User: The target is the DUF5753 domain-containing protein from Actinomadura.

Target sequence: MGEMRGLGDRAERYVLKWRTRLGKETTTQHLDLLVAALLPGEWRFVKFYRSDVHPMPMPLLWISGAEDIGLVVTVLATPGGTWGYYEAQRGRHGYLFPCGNAAQAGMQIDRLLRDRINQRRPPIY

Starting minibinder: EKIKYIYGNGIEDPEEYKKMVEFAKKYALKKYGINIDDYDYTLIPAKIDEDEYIAVLYNEKKKIALITEYDFSQ

This is the structural model for those sequences.
């Protein structure tokens, strides 16, 4: 039982990786929807969707507020033909929120970023 | 000195960060002919797979984005 599930999990991850690599238009569209949802905030955006010198393996969106505090988001394929927003440097461990409701995803990411900024402010003496 | 990393949870190990920075410097010099120590770059890492990373070296003042790729499984 566990052995068969382990094999299924590895095959599923390979399929998800393949879907992600072939779905750059879809992942880029989800990232742009997230940008639109976050525009009312005070966030700065840098889009790394393409490379001038070689193919970009995955689109990246850098969202930042305070100078050195931010979040890099990508979109990865998830089971069931769906997609998820992920913190890029954490890979599959960086799941944030499902794609499909960018307004809700934006609210969650806005909260996450504000919490990170608040936690990094030096104490007042 | 001039390279910053994006604050987050993905690269909290100082030794892993050092390895990424050293690889990025070598890659940028070899591939692009650029000494990134002479410029203000931000290192933006991303994890493609368990052992496969990319990093973007971004200089906002010059509007330059360089892509590095490395594989820890070697």
């Amino acid at each position: 039982m566990g052995e068969m599930r382990g094999l299924g999990d590895r095959a599923e991850r390979y399929v998800l990786k393949w879907r992600t690599r072939l779905g750059k238009e879809t992942t880029t569209q989800h990232l742009d929807l997230l940008v639109a949802a976050l525009l009312p905030g005070e966030w700065r955006f840098v889009k790394f969707y393409r490379s001038d010198v070689h193919p970009m393996p995955m689109p990246l969106l850098w969202i930042s507020g305070a100078e050195d505090i931010g979040l890099v988001v990508t979109v990865l394929a998830t089971p069931g033909g769906t997609w998820g927003y992920y913190e890029a440097q954490r890979g599959r461990h960086g799941y944030l929120f499902p794609c499909g409701n960018a307004a809700q995803a934006g609210m969650q990411i806005d909260r996450l970023l504000r919490d990170r900024i608040n936690q990094r402010r030096p104490p007042i003496y | 000195e001039k390279i910053k990393y994006i604050y987050g949870n993905g690269i909290e190990d100082p030794e892993e960060y050092k390895k990424m920075v050293e690889f990025a410097k070598k890659y940028a010099l070899k591939k692009y002919g650029i000494n990134i120590d002479d410029y203000d770059y931000t290192l933006i890492p991303a994890k493609i797979d368990e052992d496969e990373y990319i990093a973007v070296l971004y200089n906002e003042k010059k509007k330059i984005a360089l892509i590095t790729e490395y594989d820890f499984s070697q």

Expert: Every structure and binding outcome here comes from computation, not measurement.

User: The first mutant carries N9→D, P45→A and I54→L. Is its predicted binding stronger or weaker?

Expert: Stronger, so it becomes the incumbent. On strand 3, L54 keeps isoleucine's contact with target P57 and adds M56, plausibly fitting this nonpolar loop better. Position 45 stays peripheral, while loop residue D9 still meets target R90 but brings like charge near E87. No substitution can be credited alone.

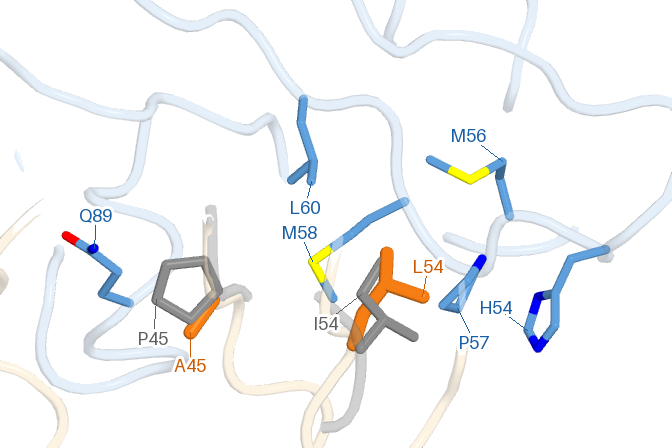
I54→L and P45→A near target M56, P57 and Q89, with old side chains gray, new ones orange and target residues blue. These views use one predicted model apiece and draw its polar contacts as dashes; the text follows the consensus of the predictions, so the two can differ.

User: Are I48→L and T68→S expected to enhance or reduce affinity?

Expert: To reduce it, so the incumbent stays. On strand 2, L48 touches target P57 and M58 just as isoleucine does. On strand 4, position 68 loses its faint contact with target H54. Elsewhere, binder I6 loses a hydrogen bond to the target's Q89 backbone, which may contribute.

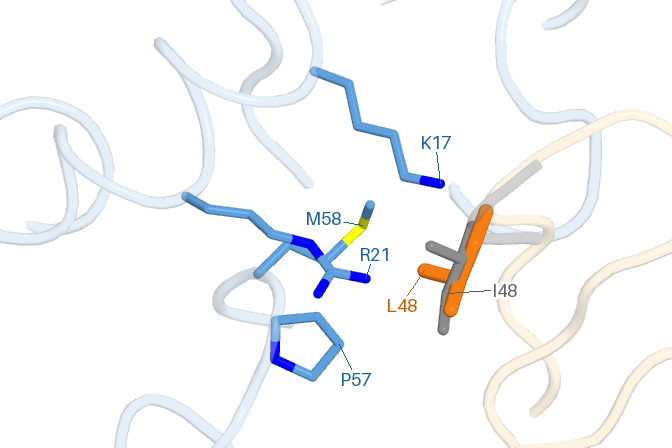
I48→L beside target P57 and M58.

User: Does a mutant with E52→K and L54→R outperform the incumbent in predicted binding?

Expert: No, it falls far short, with no reliable placement on the target. K52 reverses the charge that pairs with target K17, and R54 puts a charge where leucine meets nonpolar M56 and P57. Either could be responsible.

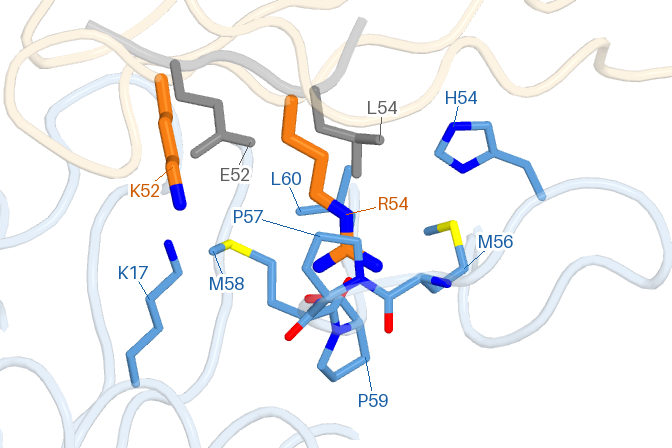
L54→R and E52→K laid onto the earlier pose, near target K17, M56 and P57.

User: Will the target be bound less tightly after I48→L with A55→L?

Expert: No, more tightly in the prediction, and both are kept. L48 again rests against target P57 and M58, while position 55 makes no lasting target contact either way. Since I48→L also appears in a losing mutant, L55 may help by supporting strand 3, though the contacts cannot show that.

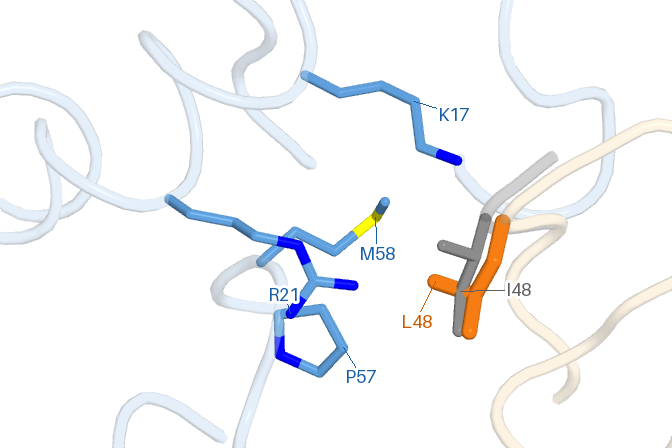
I48→L next to target R21, P57 and M58.

User: With D49→E, L54→I, V56→G and E69→Q, is modelled binding stronger or weaker?

Expert: Much weaker, and the binder shifts. Glycine removes the strand 3 side chain covering target F48, a likely cost. E49 trades salt bridges with target R13 and K17 for one with R92, I54 exchanges target M56 for L60, and Q69 leaves target H54.

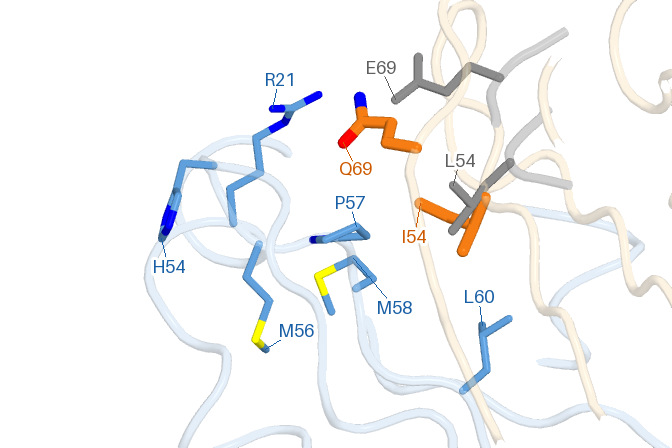
L54→I and E69→Q near target H54, M56, P57 and L60.

User: Should K47→S, D49→Y and E69→R enhance or reduce affinity?

Expert: They are expected to reduce it. On strand 2, S47 keeps the backbone hydrogen bond to target A88 but no longer reaches R90 and G91. Y49 gives up its salt bridges, and R69 sits near target R21. Removing acids probably suits this basic surface poorly.

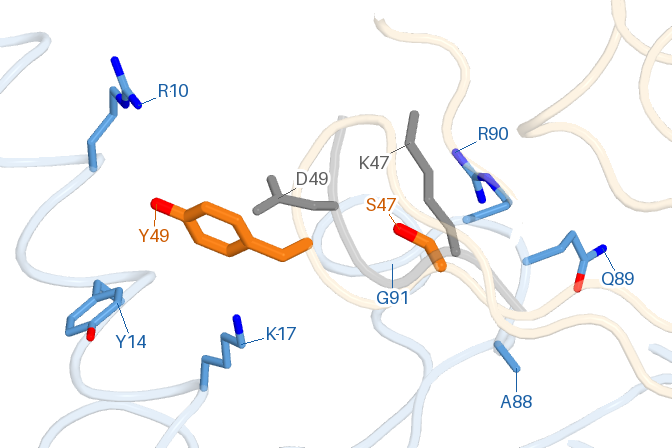
K47→S and D49→Y near target K17, A88, R90 and G91.

User: Is L29→I, L43→F, T68→S and S73→N predicted to beat the incumbent?

Expert: Yes, and this mutant replaces it. Positions 29, 43 and 73 have no persistent target contact, and 68 only grazes target H54 before and after. The benefit may be indirect: binder Y32 now meets target V53, L54 reaches target L60, and E69 hydrogen-bonds to target H54.

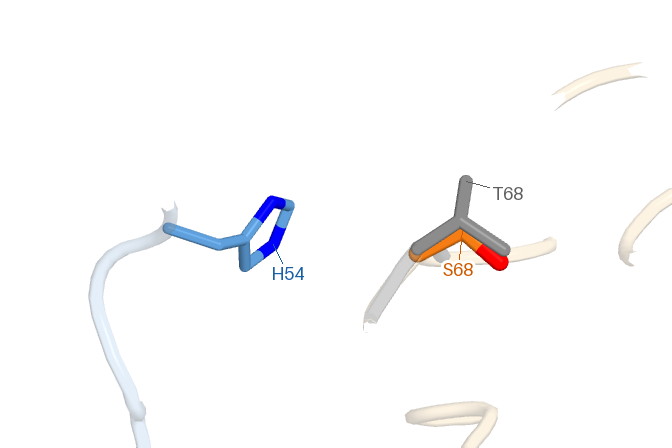
T68→S beside target H54.

User: Do Y5→I and F72→K loosen predicted binding?

Expert: No, they tighten it, and both carry forward. Neither strand 1 position 5 nor loop position 72 touches the target steadily, before or after. However, binder Y7 and D9 gain hydrogen bonds involving the backbone at target Q89 and E87, suggesting a better-seated loop.

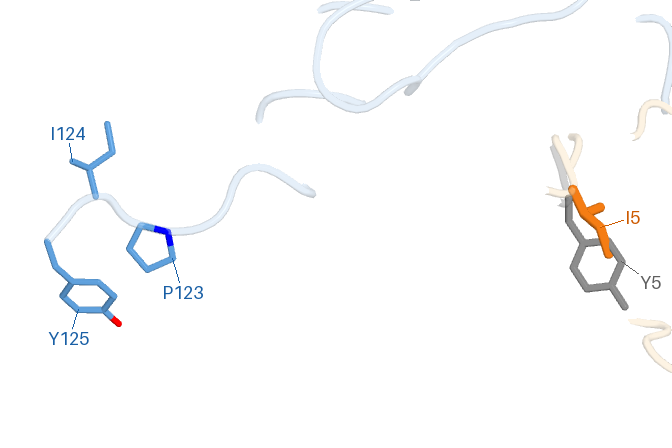
Y5→I with target P123, I124 and Y125.

User: Is predicted binding stronger or weaker with Y7→E and D9→I?

Expert: Weaker. These loop positions lose their hydrogen bonds to target Q89, E87 and R90. E7 merely brushes target G70 and R116, and I9 leans on Q89, apparently a poor substitute for polar anchoring.

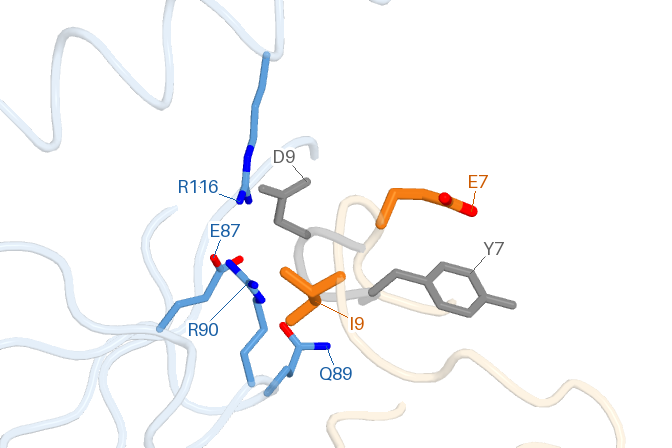
D9→I and Y7→E near target E87, Q89, R90 and R116.

User: Are T42→I and K47→L expected to raise or lower affinity?

Expert: To lower it. On strand 2, I42 loses threonine's contact with target W62. L47 loses both the backbone bond to target A88 and the contacts with R90 and G91. Extra hydrophobicity seems of little use when the side chains leave their partners.

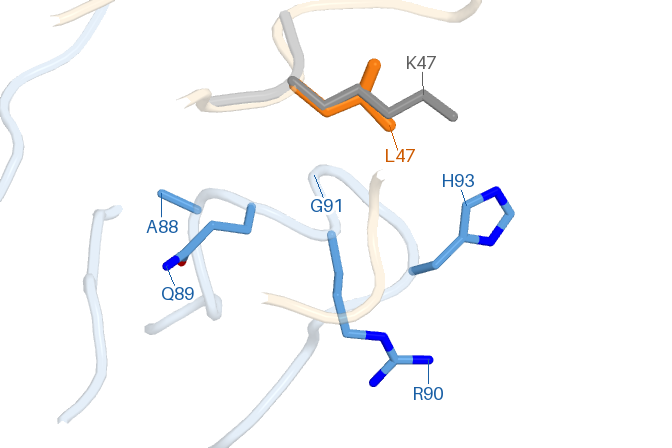
K47→L near target A88, R90 and G91.

User: Does the Y7→G, I44→V mutant outperform the incumbent?

Expert: No, it is predicted to underperform. Isoleucine 44 spans target F48, W62 and V72, whereas the shorter valine reaches only V72. G7 loses the hydrogen bond to target Q89, and neighboring loop bonds go too, perhaps through added flexibility.

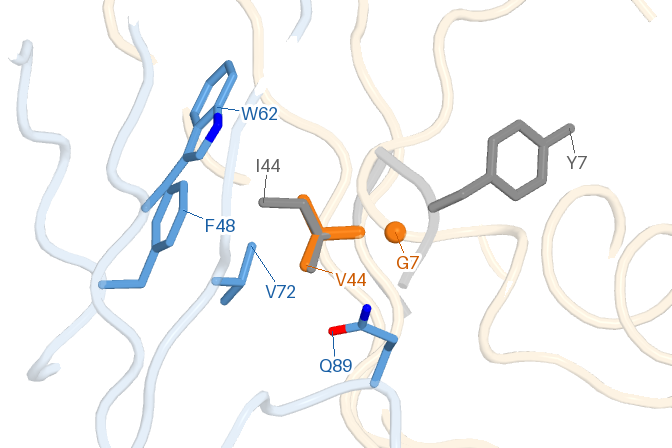
I44→V and Y7→G near target F48, W62, V72 and Q89.

User: Will binding be less tight after Y17→F and A65→L?

Expert: Yes, according to the prediction. Helix residue 17 loses its hydroxyl and a marginal contact with target Q89, while L65 on strand 4 meets target F48 as alanine does. The extra bulk gains no new partner, and binder I6 and Y7 lose their hydrogen bonds to Q89.

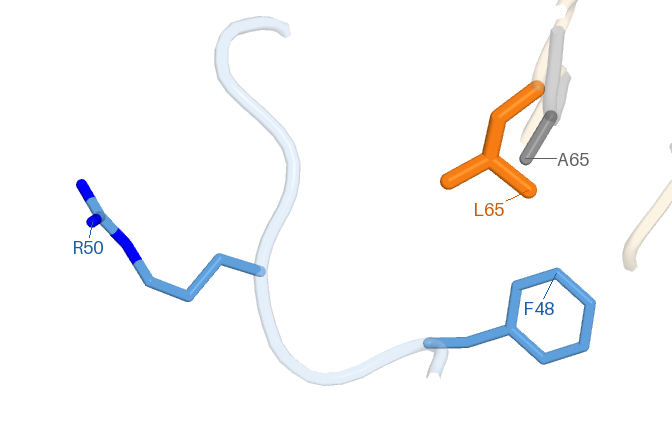
A65→L beside target F48 and R50.

User: For T42→W, L54→Y and S68→H, is computed binding stronger or weaker?

Expert: Far weaker. W42 keeps target W62 and adds D68, but binder K4 and I44 lose their respective packing against D68 and W62, which suggests crowding. Y54 no longer reaches target L60, and H68 drifts clear of target H54.

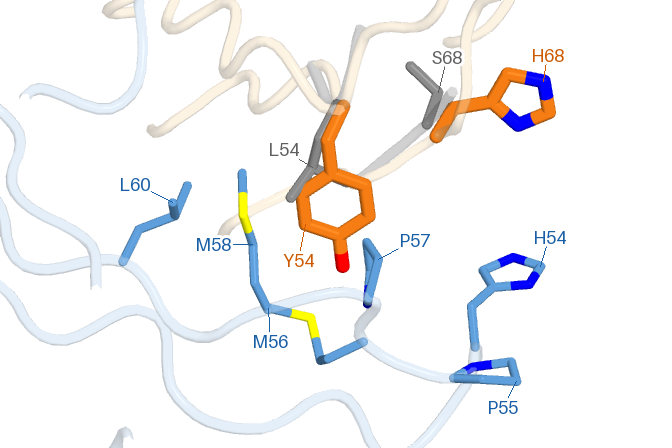
L54→Y and S68→H near target H54, M56, P57 and L60.

User: Are L48→V, A65→D and E69→A expected to enhance or reduce affinity?

Expert: To reduce it. V48 keeps target P57 but loses M58, D65 places a charge against aromatic target F48, and A69 cannot form glutamate's hydrogen bond to target H54. Each is a plausible cost.

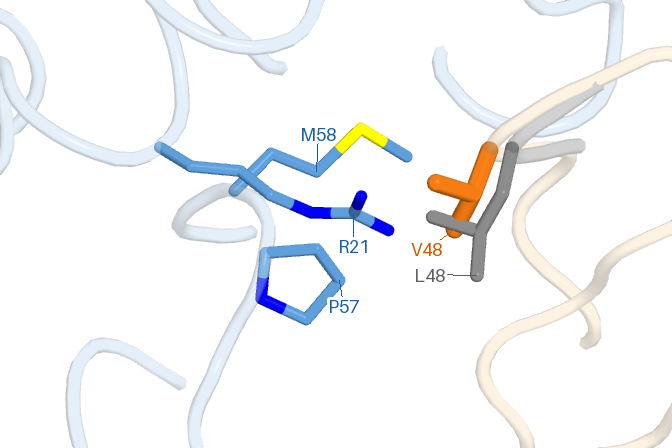
L48→V beside target P57 and M58.

User: Is K4→R, A46→K and Y58→F predicted to surpass the incumbent?

Expert: No, it does far worse, with no dependable pose. Alanine 46 nestles against target L60 and A88, where a long, charged lysine probably cannot fit. Yet the other substitutions also alter contact residues: K4 pairs with target D68, and Y58 covers target V46, F48 and W62.

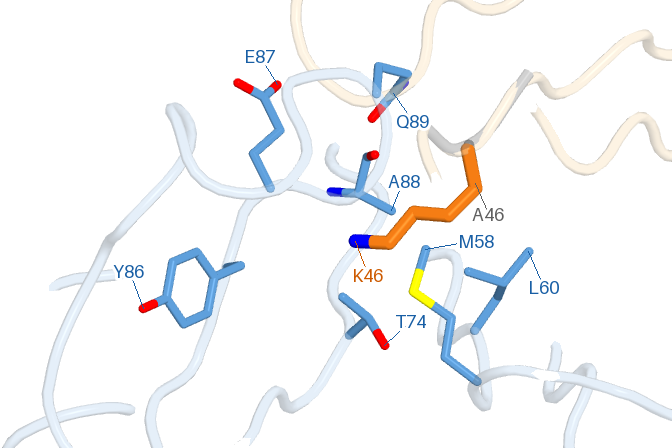
A46→K laid onto the earlier pose, near target L60 and A88.

User: Do K47→V, L54→Y and Y58→M loosen modelled binding?

Expert: Yes, greatly. V47 retains lysine's contacts and adds target Q89, so suspicion falls on strand 3. Y54 keeps only target P57, and M58 keeps only target F48, leaving V46 and W62 without tyrosine's broad ring.

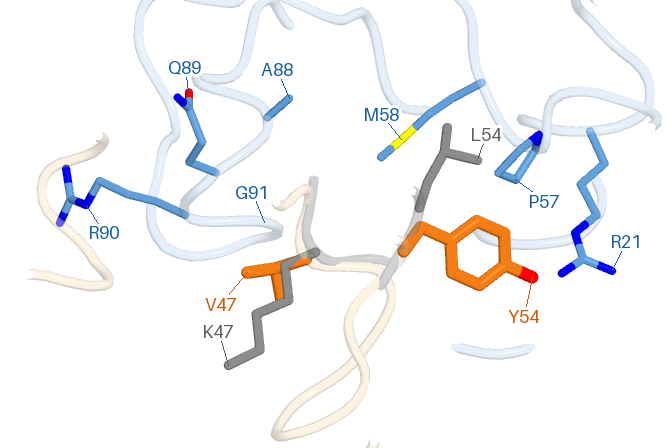
K47→V and L54→Y near target P57, A88, Q89 and R90.

User: With I6→T, K47→I, Y58→L and A65→G, is predicted binding stronger or weaker?

Expert: Much weaker, and the pose is too uncertain to read. Positions 6, 58 and 65 all shrink where the incumbent covers target W62 or F48, which could undermine that patch. Position 47, normally bonded to target A88, changes too, so the cause stays unresolved.

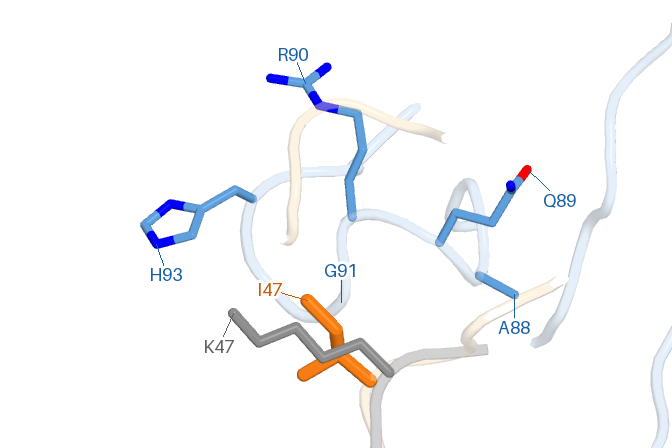
K47→I with target A88, R90 and G91.

User: Should D9→E, I11→S, A46→P and K47→Q raise or lower predicted affinity?

Expert: Lower it sharply, with the binder displaced. Proline lacks a backbone NH and may distort strand 2: position 46 leaves target L60 and A88, and Q47 loses the A88 bond. E9 gains a salt bridge to target R116, while position 11 stays off the interface.

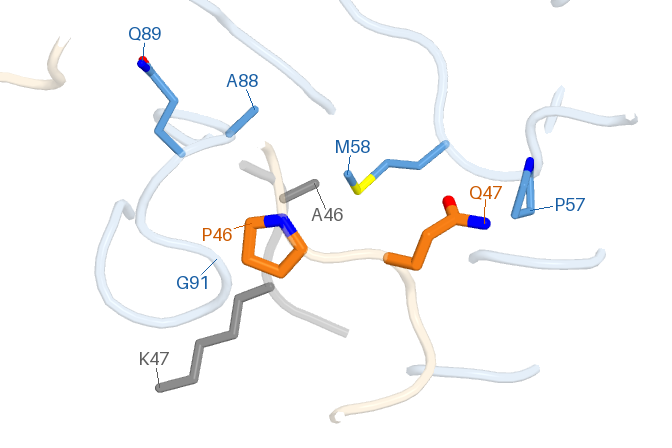
K47→Q and A46→P near target P57, A88 and Q89, with the old binder laid onto the new pose.

User: Does G8→R, S68→H and E69→H outperform the incumbent?

Expert: No, predicted binding is far weaker. R8 grazes target P123 and Y125 instead of E87 and Q89, and binder I6 and D9 lose hydrogen bonds, so the loop may need glycine's flexibility. H68 remains marginal, and H69 still bonds to target H54, now through the backbone.

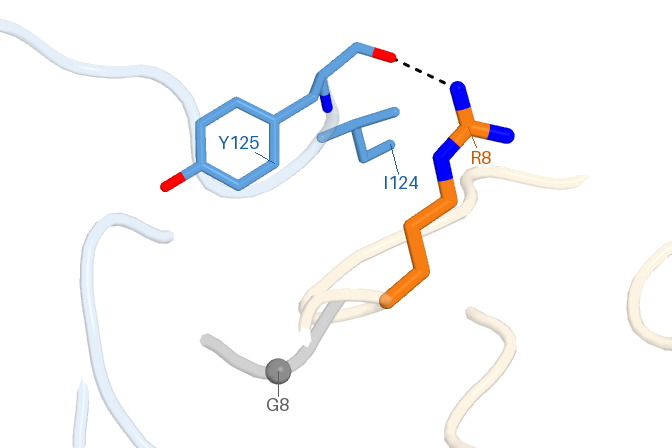
G8→R near target I124 and Y125, with the old binder laid onto the new pose.

User: Which design is best overall, and what does this target want?

Expert: The best is the incumbent formed by adding Y5→I and F72→K. It has a confidently modelled interface and is predicted to bind far better than the start.

Final sequence: EKIKIIYGDGIEDPEEYKKMVEFAKKYAIKKYGINIDDYDYTFIAAKLDEDEYLLVLYNEKKKIALISEYDKNQ

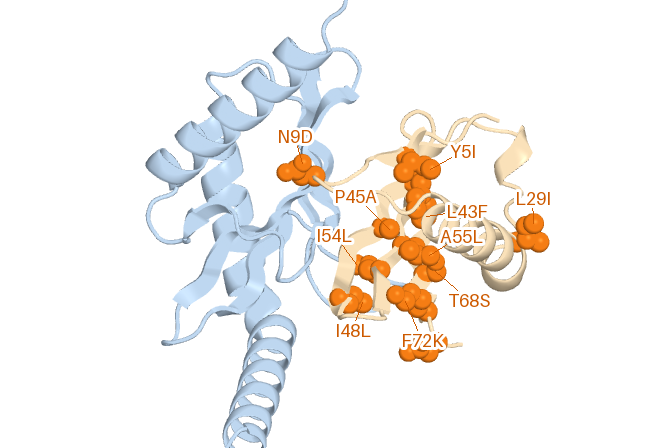
The final complex, with the target pale blue, the binder pale orange and side chains changed from the start as orange spheres.

The predictions favor broad nonpolar cover of target F48 and W62 by binder I6, I44, V56 and Y58, flanked by small T42 and A65. They favor leucines at 48 and 54 against the target's M56–L60 stretch, alanine at 46, and K47 with its backbone bonded to target A88.

Around that core, they favor binder K4 opposite target D68, acids at 49 and 52 opposite target K17, E69 by target H54, and a Y7–G8–D9 loop hydrogen-bonding along target E87–R90. Changes away from the interface also accompany predicted gains.

Because substitutions come in groups, individual preferences remain inferences. Still, the predictions argue against shrinking the nonpolar cover, putting charge or proline into it, placing bulky rings at 42 or 54, and removing the acids that face the target's basic residues.